Nanobody variants against a Bacteroidota/Chlorobiota CoA-binding protein

The target was a CoA-binding protein, or possibly one domain of it, from an unclassified member of the Bacteroidota/Chlorobiota group.

Target sequence: MNEVEIMRNTKSFAIIGASAKEDSYGFKLVKSLTDVGYKVFPINPKYPDIYGLTTYNSTEDLPELPENIVLAMSAVNNLKVLNSLQKFKSSNIWLPPECWNDELVNKAVEMNLNILKDLCPIGTYLKLNFELKKENN

Starting nanobody, numbered sequentially along the chain: EVQLVESGGGLVQAGGSLRLFCAASGFTFDYDDFAWLRQAPGKRREWVALIDGTLFIIYADSVKDRFTISRDNAKNTVSLQMNSLKPEDTAIYFCARSHGDKDRLWGQGTQVTVSS

A model of the two together, with the target as the first chain:
């Protein structure tokens, strides 16, 4: 699946491993995606809210099916939650740099999840933002 | 309305360094994304370095570890430190700003020429 086309057409992200720590990747995901207009569901049982958004304990608590799920933890911790994603086969599962290993990827493929390996939504959004306007130059 | 003015381009020997600056006037930098792009003669414009409001940064593979993008919101500037320059880095370098998908702005560009 072309990740830039996904970012162009998508509306929602659940962030597993979201964080309220402002210098963390989990916070940057929540803030950056929210600020540019995506609907964001932070998931982390440690926090009641992040960046003013209600934060959920798990994907089972979400108020709707997200179009995208970002696994923003270590590969070991992401592997621990992977089975809970069995029902999200229509969602894109983002595995950002440093958040995956071969075991995680192989299991996600075995589960028929739609994975986006080694891709970050923030980076993809930045590429979308600056690539679409070549004609305007 | 925001204007972008690039500076710092010029002629430099291979292996040398240059620092490009992009001065933004007008509206605040909050939530703005910035980019440096370049266009070599006969080539498509390509992105070089991208930075968002959270200081999340990505680089093109061709410049990784040689170029550093940074922003100074207090001075409304974005800069590109270019080290270990190669002749293939010769291009017009453009600063760009985006605020979501609706408010994109491009500078006029600054020439960088790297001689062997």
């Amino acid at each position: 699946m072309n990740e830039v086309e996904i970012m162009r057409n998508t509306k929602s992200f659940a962030i597993i491993g979201a964080s309220a720590k402002e210098d963390s990747y989990g916070f940057k995901l929540v803030k950056s995606l929210t600020d540019v207009g995506y609907k964001v569901f932070p998931i982390n049982p440690k926090y009641p809210d992040i960046y003013g958004l209600t934060t959920y304990n798990s994907t089972e608590d979400l108020p709707e099916l997200p179009e995208n799920i970002v696994l923003a933890m270590s590969a070991v911790n992401n592997l621990k939650v992977l089975n809970s994603l069995q029902k999200f086969k229509s969602s894109n599962i983002w595995l950002p740099p440093e958040c995956w290993n071969d075991e995680l990827v192989n299991k996600a493929v075995e589960m028929n999840l739609n994975i986006l390996k080694d891709l970050c939504p923030i980076g993809t959004y930045l590429k979308l933002n600056f690539e679409l306007k070549k004609e305007n130059n | 309305e925001v204007q972008l003015v690039e500076s710092g381009g010029g002629l430099v020997q291979a292996g040398g360094s240059l620092r490009l600056f992009c001065a933004a006037s007008g509206f605040t930098f909050d939530y703005d994304d910035f980019a440096w792009l370049r266009q070599a003669p006969g080539k498509r414009r390509e992105w070089v370095a991208l930075i968002d409001g959270t200081l999340f940064i990505i680089y093109a593979d061709s410049v990784k570890d040689r170029f550093t993008i940074s922003r100074d919101n207090a001075k409304n500037t974005v800069s590109l430190q270019m080290n270990s320059l190669k002749p293939e880095d010769t291009a017009i370098y453009f600063c760009a700003r985006s605020h979501g998908d609706k408010d994109r702005l491009w500078g006029q560009g600054t020439q960088v020429t790297v001689s062997s």

Every structure and binding effect described here is a computational prediction, not a measurement.

The starting design served as parent for Leu50Lys + Asp101Asn + Arg104Tyr. Leu50, in CDR2, lay against the target's Leu126, Lys127 and Phe130. In CDR3, Asp101 grazed the target, while Arg104 hydrogen-bonded to its Asn129 backbone and sat near its Lys133. The variant was predicted to bind more weakly and had no reliable pose. A charge at position 50 may have suited the hydrophobic surroundings poorly, though that substitution was not isolated.

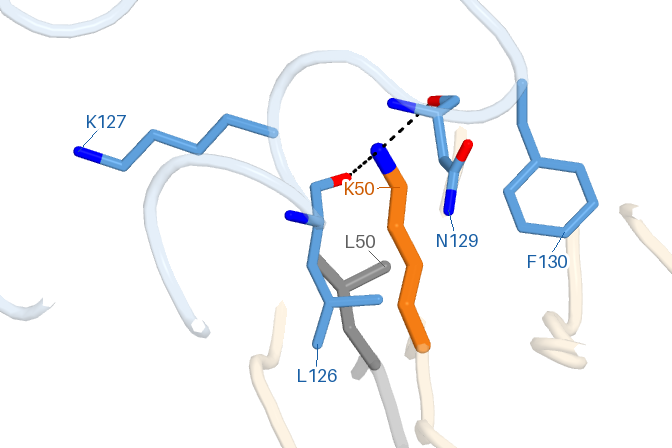
Leu50Lys beside the target's Leu126, Lys127 and Phe130, with the old side chain gray, the new one orange and target residues blue. In every panel, a dashed line is a polar contact in that particular model; some don't hold up in repeat predictions, and the text doesn't count them.

Phe34Ser + Thr54Tyr + Phe56Trp + Ala96Tyr came next. Phe34 brushed the target's Phe130, and Ala96 rested against it. Thr54 hydrogen-bonded to the target's Lys28 and Ser32, and Phe56 met its Tyr25, Cys120 and Ile122. This variant underperformed badly in silico. No dependable complex emerged, perhaps because three enlarged side chains crowded the interface.

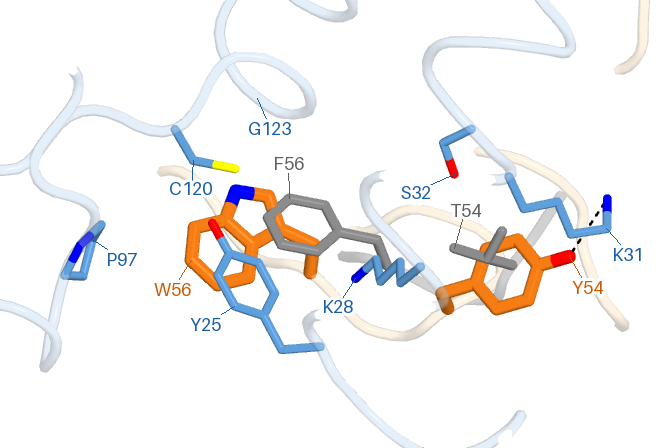
Phe56Trp and Thr54Tyr near the target's Tyr25, Lys28, Ser32 and Cys120.

Asp52Asn altered a CDR2 residue that hydrogen-bonded to the target's Ser32 and touched its Leu126. The variant was predicted to bind much more tightly and became the parent. Asn52 kept both contacts and added a hydrogen bond to the target's Tyr125, although the binder's Ser98 lost its bond to Asn129. The amide probably suited this site because it can both donate and accept hydrogen bonds without placing a charge beside a leucine.

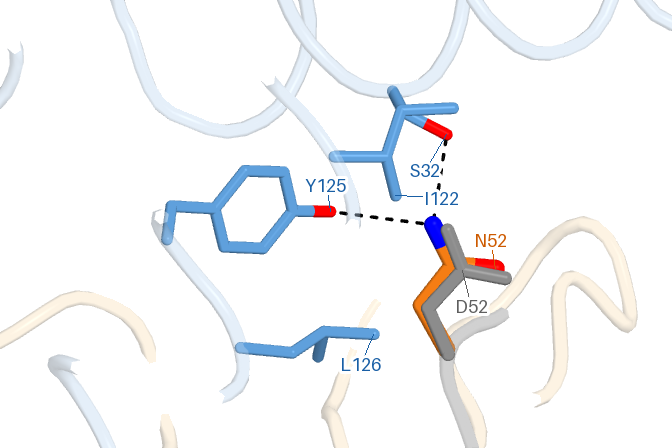
Asp52Asn among the target's Ser32, Tyr125 and Leu126.

In Ile58Leu + Ser98Asn + Gly100Pro, the outgoing Ile58 touched the target's Gly123 and Lys127, Ser98 touched its Asn129 and Phe130, and Gly100 only skimmed Asn129. The result was expected to be a weaker binder than the parent. Leu58 kept the same neighbors, Asn98 hydrogen-bonded to the target's Asn129 and Lys133, and Pro100 reached its Val36. Those gains may have been outweighed by the loss of the binder's Asp33 bond to Asn129 and of framework contacts with the target's Leu132.

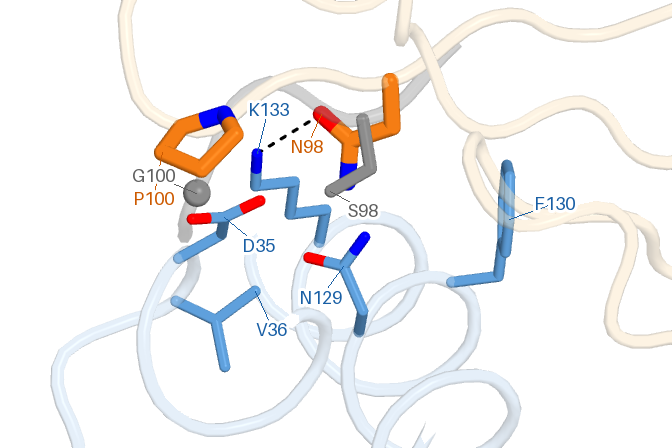
Ser98Asn and Gly100Pro near the target's Val36, Asn129, Phe130 and Lys133.

Tyr31Gly + Phe56Tyr + Ser98Asp replaced CDR1's contact with the target's Asp35, the ring now spanning its Tyr25, Cys120, Ile122, Gly123 and Leu126, and the serine beside its Asn129 and Phe130. Binding was predicted to be weaker. Gly31 made no lasting contact, Tyr56 lost Gly123 and Leu126, and Asp98 retained only Phe130. The binder's Asp33 also traded its bond to Asn129 for one to Tyr125. A carboxylate against the Phe130 ring was one plausible cost.

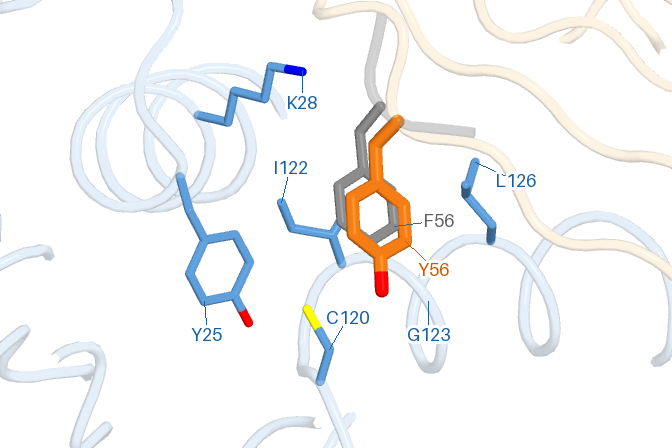
Phe56Tyr near the target's Tyr25, Cys120, Ile122 and Gly123.

Asp33Asn + Asn52Asp + Asp103Pro swapped an acid and an amide and altered a CDR3 residue with no steady target contact. Asp33 had touched the target's Leu126 and Phe130 and bonded to its Asn129, while Asn52 had bridged Ser32 and Tyr125. The variant underperformed the parent in silico. Asn33 preserved its contacts and Pro103 stayed clear, but Asp52 lost the Tyr125 bond, making that reversion the likeliest cause.

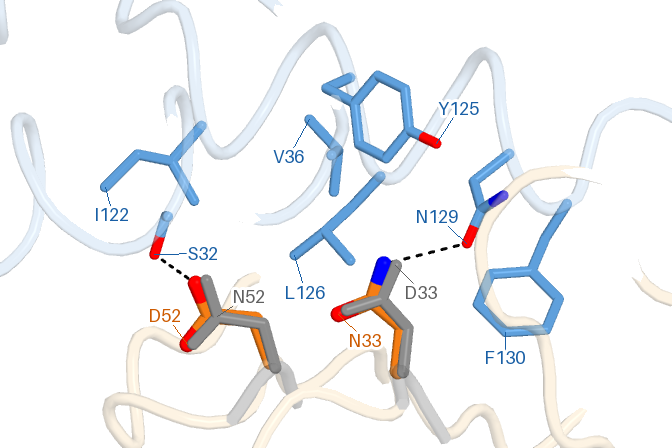
Asp33Asn and Asn52Asp around the target's Ser32, Tyr125, Leu126 and Asn129.

Tyr31His + Asp33Leu + Asn52Leu + Ser98Ala changed the same pair, hydrogen-bonded to the target's Ser32, Tyr125 and Asn129, together with the tyrosine on its Asp35 and the serine by its Phe130. A far weaker binder was expected. His31 and Ala98 kept their neighbors, and both leucines touched the target's Leu126, but all three hydrogen bonds disappeared. Hydrophobic contact apparently could not replace them.

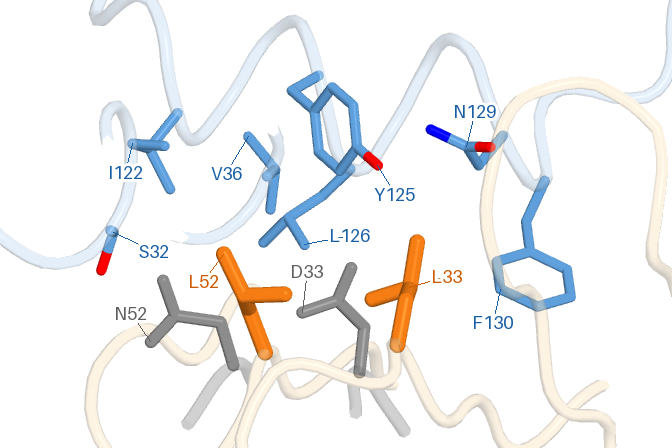
Asp33Leu and Asn52Leu around the target's Ser32, Tyr125, Leu126 and Asn129.

Ile58Val + Arg97Phe + Ser98Trp + Gly100Asp shortened the side chain on the target's Gly123 and Lys127 and altered three CDR3 residues near its Asn129 and Phe130, of which only Ser98 made firm contact. It was predicted to bind much more weakly. Without a trustworthy pose the cause remained unclear, although two new aromatic residues could have distorted the loop.

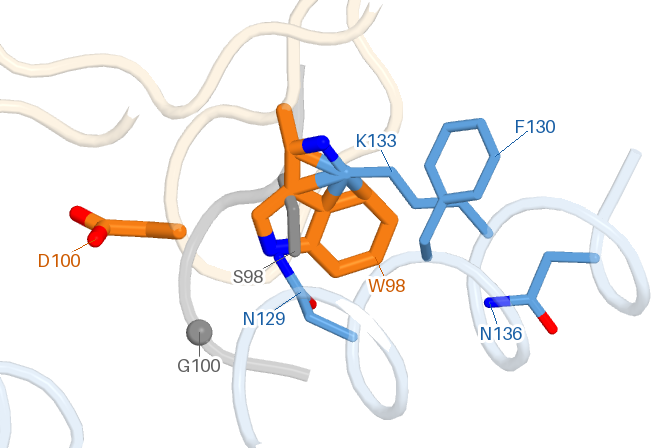
Ser98Trp and Gly100Asp near the target's Asn129, Phe130 and Lys133.

Asn52Ser placed a smaller polar residue where the amide bridged the target's Ser32 and Tyr125. In silico, it underperformed by a wide margin. Ser52 still touched the target's Leu126 but formed neither hydrogen bond, probably because it was too short. Polarity alone did not seem sufficient.

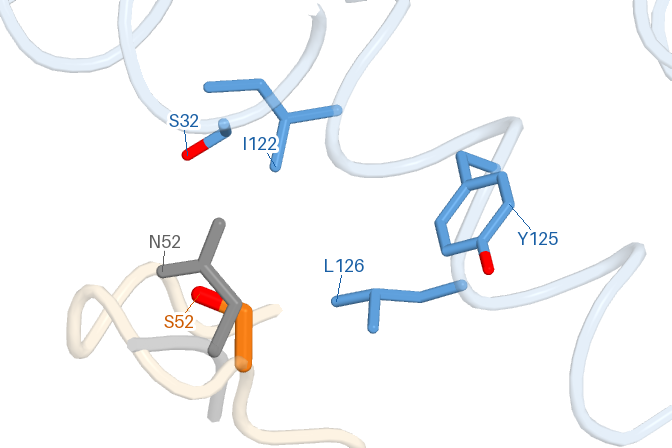
Asn52Ser among the target's Ser32, Tyr125 and Leu126.

Asp33Ile + Phe56Trp + Ile58Trp replaced the acid bonded to the target's Asn129 and two CDR2 residues that both touched its Gly123. This was expected to be a much weaker binder, and its placement was uncertain. Removing a hydrogen-bonding group and crowding two tryptophans against a helix were both possible causes.

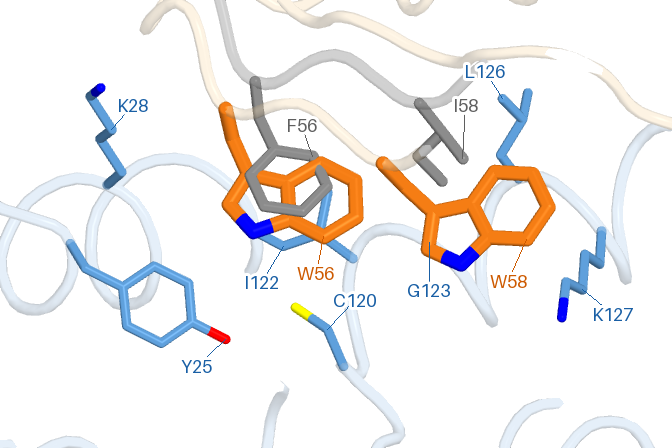
Phe56Trp and Ile58Trp near the target's Cys120, Ile122, Gly123 and Lys127.

Tyr31Gly + Phe34Leu + Ile58Leu + Asp101Asn involved the tyrosine on the target's Asp35, a phenylalanine grazing its Phe130, the isoleucine on its Gly123 and Lys127, and an aspartate with no steady contact. The variant outperformed the parent in silico and replaced it. Gly31 gave up its contact, both leucines kept their neighbors, and Asn101 brushed the target's Asn129. The binder's Asp33 gained a bond to Tyr125 while keeping Asn129, although Thr54 lost its bond to Ser32. That double bonding by Asp33 may have helped, but no single substitution could be credited.

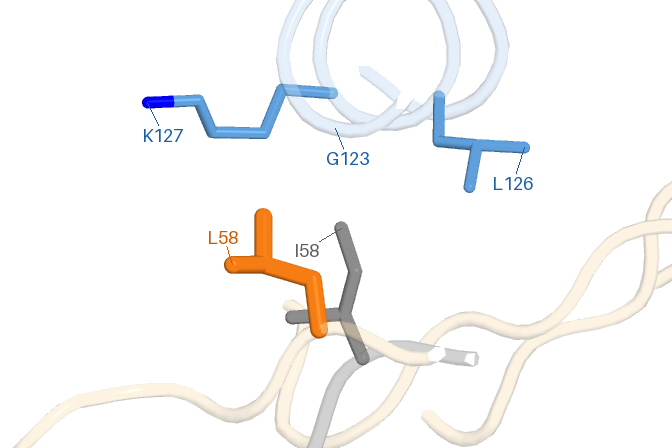
Ile58Leu beside the target's Gly123, Leu126 and Lys127.

Thr54Val + Leu58Phe + Ser98Asn + Arg104Tyr followed. Thr54 touched the target's Lys28 and Lys31, Leu58 its Gly123 and Lys127, and Ser98 its Phe130, while Arg104 bonded to the backbone of its Asn129 and Glu131. The variant was predicted to bind far more weakly. The pose shifted, with Phe58 moving toward the target's Cys120 and Ile122 and Tyr104 bonding to its Lys133. Val54 and Asn98 kept their neighbors, but Arg104's backbone bonds and both Asp33 bonds were gone, losses that probably outweighed the new contacts.

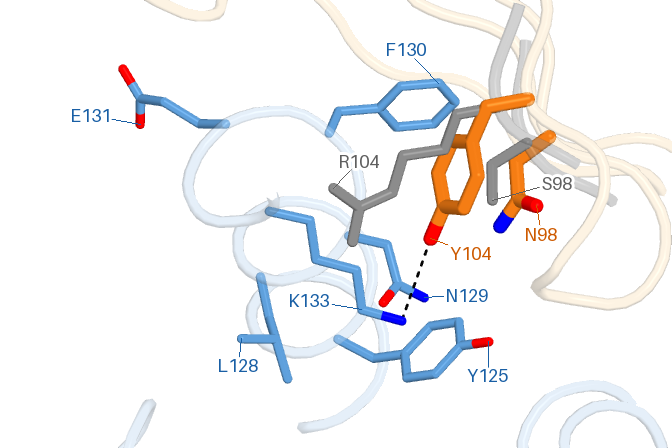
Arg104Tyr and Ser98Asn near the target's Asn129, Phe130, Glu131 and Lys133.

Phe56Tyr + Ser98Asn + Gly100Pro changed the ring on the target's Cys120, Ile122, Gly123 and Leu126, the serine on its Phe130, and a glycine lacking steady contact. Predicted to bind more tightly, this variant became the parent. Tyr56 kept all its partners except Leu126, Asn98 bonded to the target's Asn129 backbone, and Pro100 reached its Val36. The binder's Thr54 also regained its bond to Ser32. The added CDR3 contacts and proline's rigidity may have helped. Each substitution had appeared in an underperforming variant, however, so any benefit seemed to depend on context.

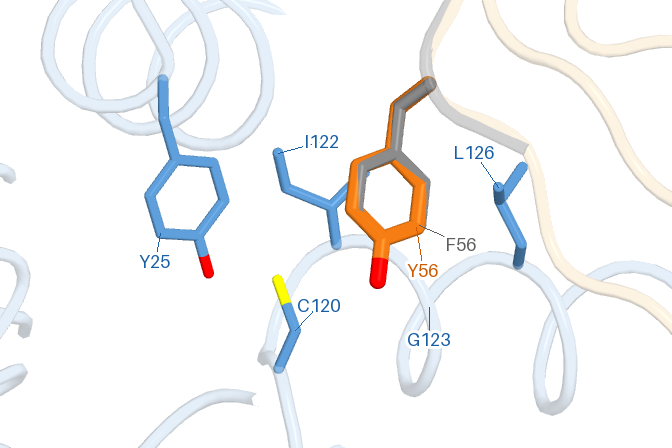
Phe56Tyr beside the target's Cys120, Ile122 and Gly123.

Ile51Ser altered a CDR2 residue that only grazed the target's Leu126. A much weaker binder was expected. Ser51 remained just as peripheral, yet the binder's Asn52 lost its bond to the target's Tyr125, and Asp33 no longer rested against that ring. Isoleucine here typically faces the nanobody core, so it probably held the loop in position.

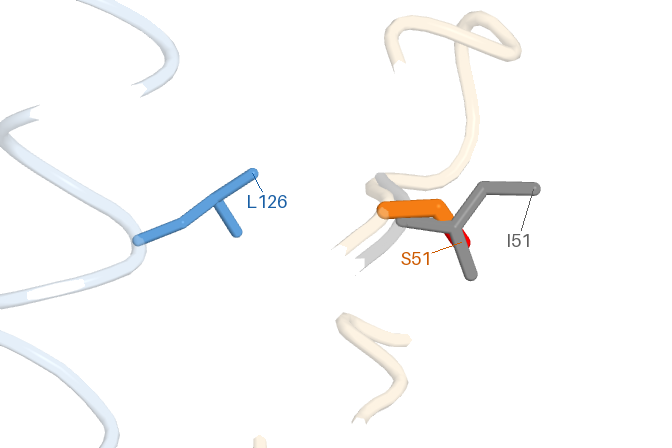
Ile51Ser near the target's Leu126.

Tyr56Met exchanged the ring on the target's Cys120, Ile122 and Gly123 for a flexible side chain. It underperformed in silico. Met56 kept Ile122 but otherwise turned toward the target's Tyr25 and Lys28, and both Asp33 and Asn52 of the binder lost their bonds to Tyr125. A rigid ring may have steadied the alignment those bonds required.

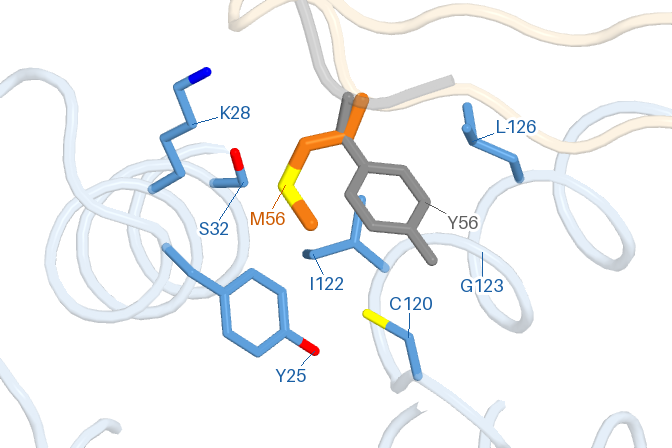
Tyr56Met among the target's Tyr25, Lys28, Cys120 and Ile122.

Ala35Leu + Leu50Ile + Ala96Tyr changed three residues touching the target's Phe130, with Leu50 also covering its Leu126 and Lys127. Much weaker binding was predicted. Leu35 and Tyr96 still met Phe130, but Ile50 kept only Leu126, and the binder's Asp33 lost contact with Tyr125 and Phe130. The alanines probably left room for the Phe130 ring that larger residues took away, although the branching of Ile50 could also have contributed.

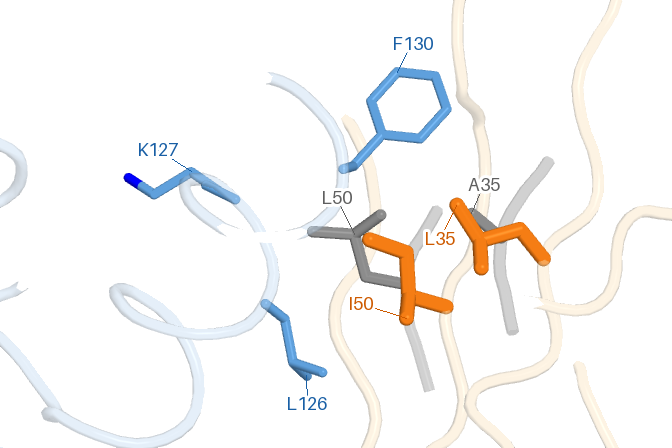
Leu50Ile and Ala35Leu around the target's Leu126, Lys127 and Phe130.

Asn52Ile put a branched hydrocarbon in place of the amide linking the target's Ser32 and Tyr125. The variant was expected to be a far weaker binder and yielded no credible pose. Isoleucine cannot form either side-chain hydrogen bond, which fitted the results with serine and leucine here.

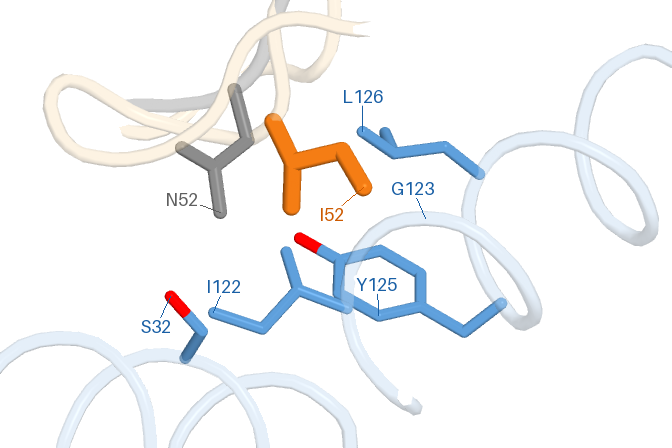
Asn52Ile, superimposed on the parent's pose, near the target's Ser32, Tyr125 and Leu126.

The best design overall carried Tyr31Gly + Phe34Leu + Asp52Asn + Phe56Tyr + Ile58Leu + Ser98Asn + Gly100Pro + Asp101Asn. It had a confidently modelled interface and was predicted to bind much more tightly than the starting nanobody.

Final sequence: EVQLVESGGGLVQAGGSLRLFCAASGFTFDGDDLAWLRQAPGKRREWVALINGTLYILYADSVKDRFTISRDNAKNTVSLQMNSLKPEDTAIYFCARNHPNKDRLWGQGTQVTVSS

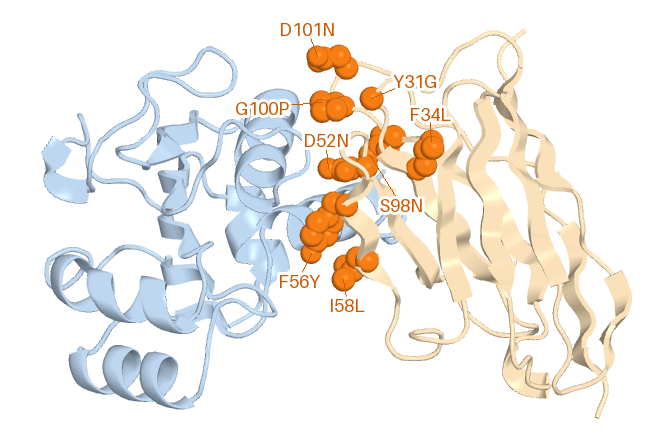
The final complex, with the target pale blue, the binder pale orange and side chains that differ from the start as orange spheres.

The predictions favored a binder that combined close hydrophobic contact along the target's Ile122 to Phe130 stretch with hydrogen bonds to its Ser32, Tyr125 and Asn129. The clearest preference was for asparagine at binder position 52, where aspartate, serine and isoleucine each did much worse in direct comparisons. Single substitutions also supported keeping Ile51 and an aromatic ring at 56. Evidence from combinations was less direct, but favored Asp33 bonded to the target's Tyr125 and Asn129, Leu50 against its Leu126, and small residues at 35 and 96 around its Phe130. Thr54 by the target's Lys28 and Ser32, an aliphatic residue at 58, and Asn98 and Arg104 on its Asn129 backbone completed the preferred arrangement, with Pro100 reaching Val36. The predictions argued against hydrophobic replacements at 33 or 52, added bulk around Phe130, and tryptophan or phenylalanine at 58, and new contacts generally did not compensate for losing the central hydrogen bonds.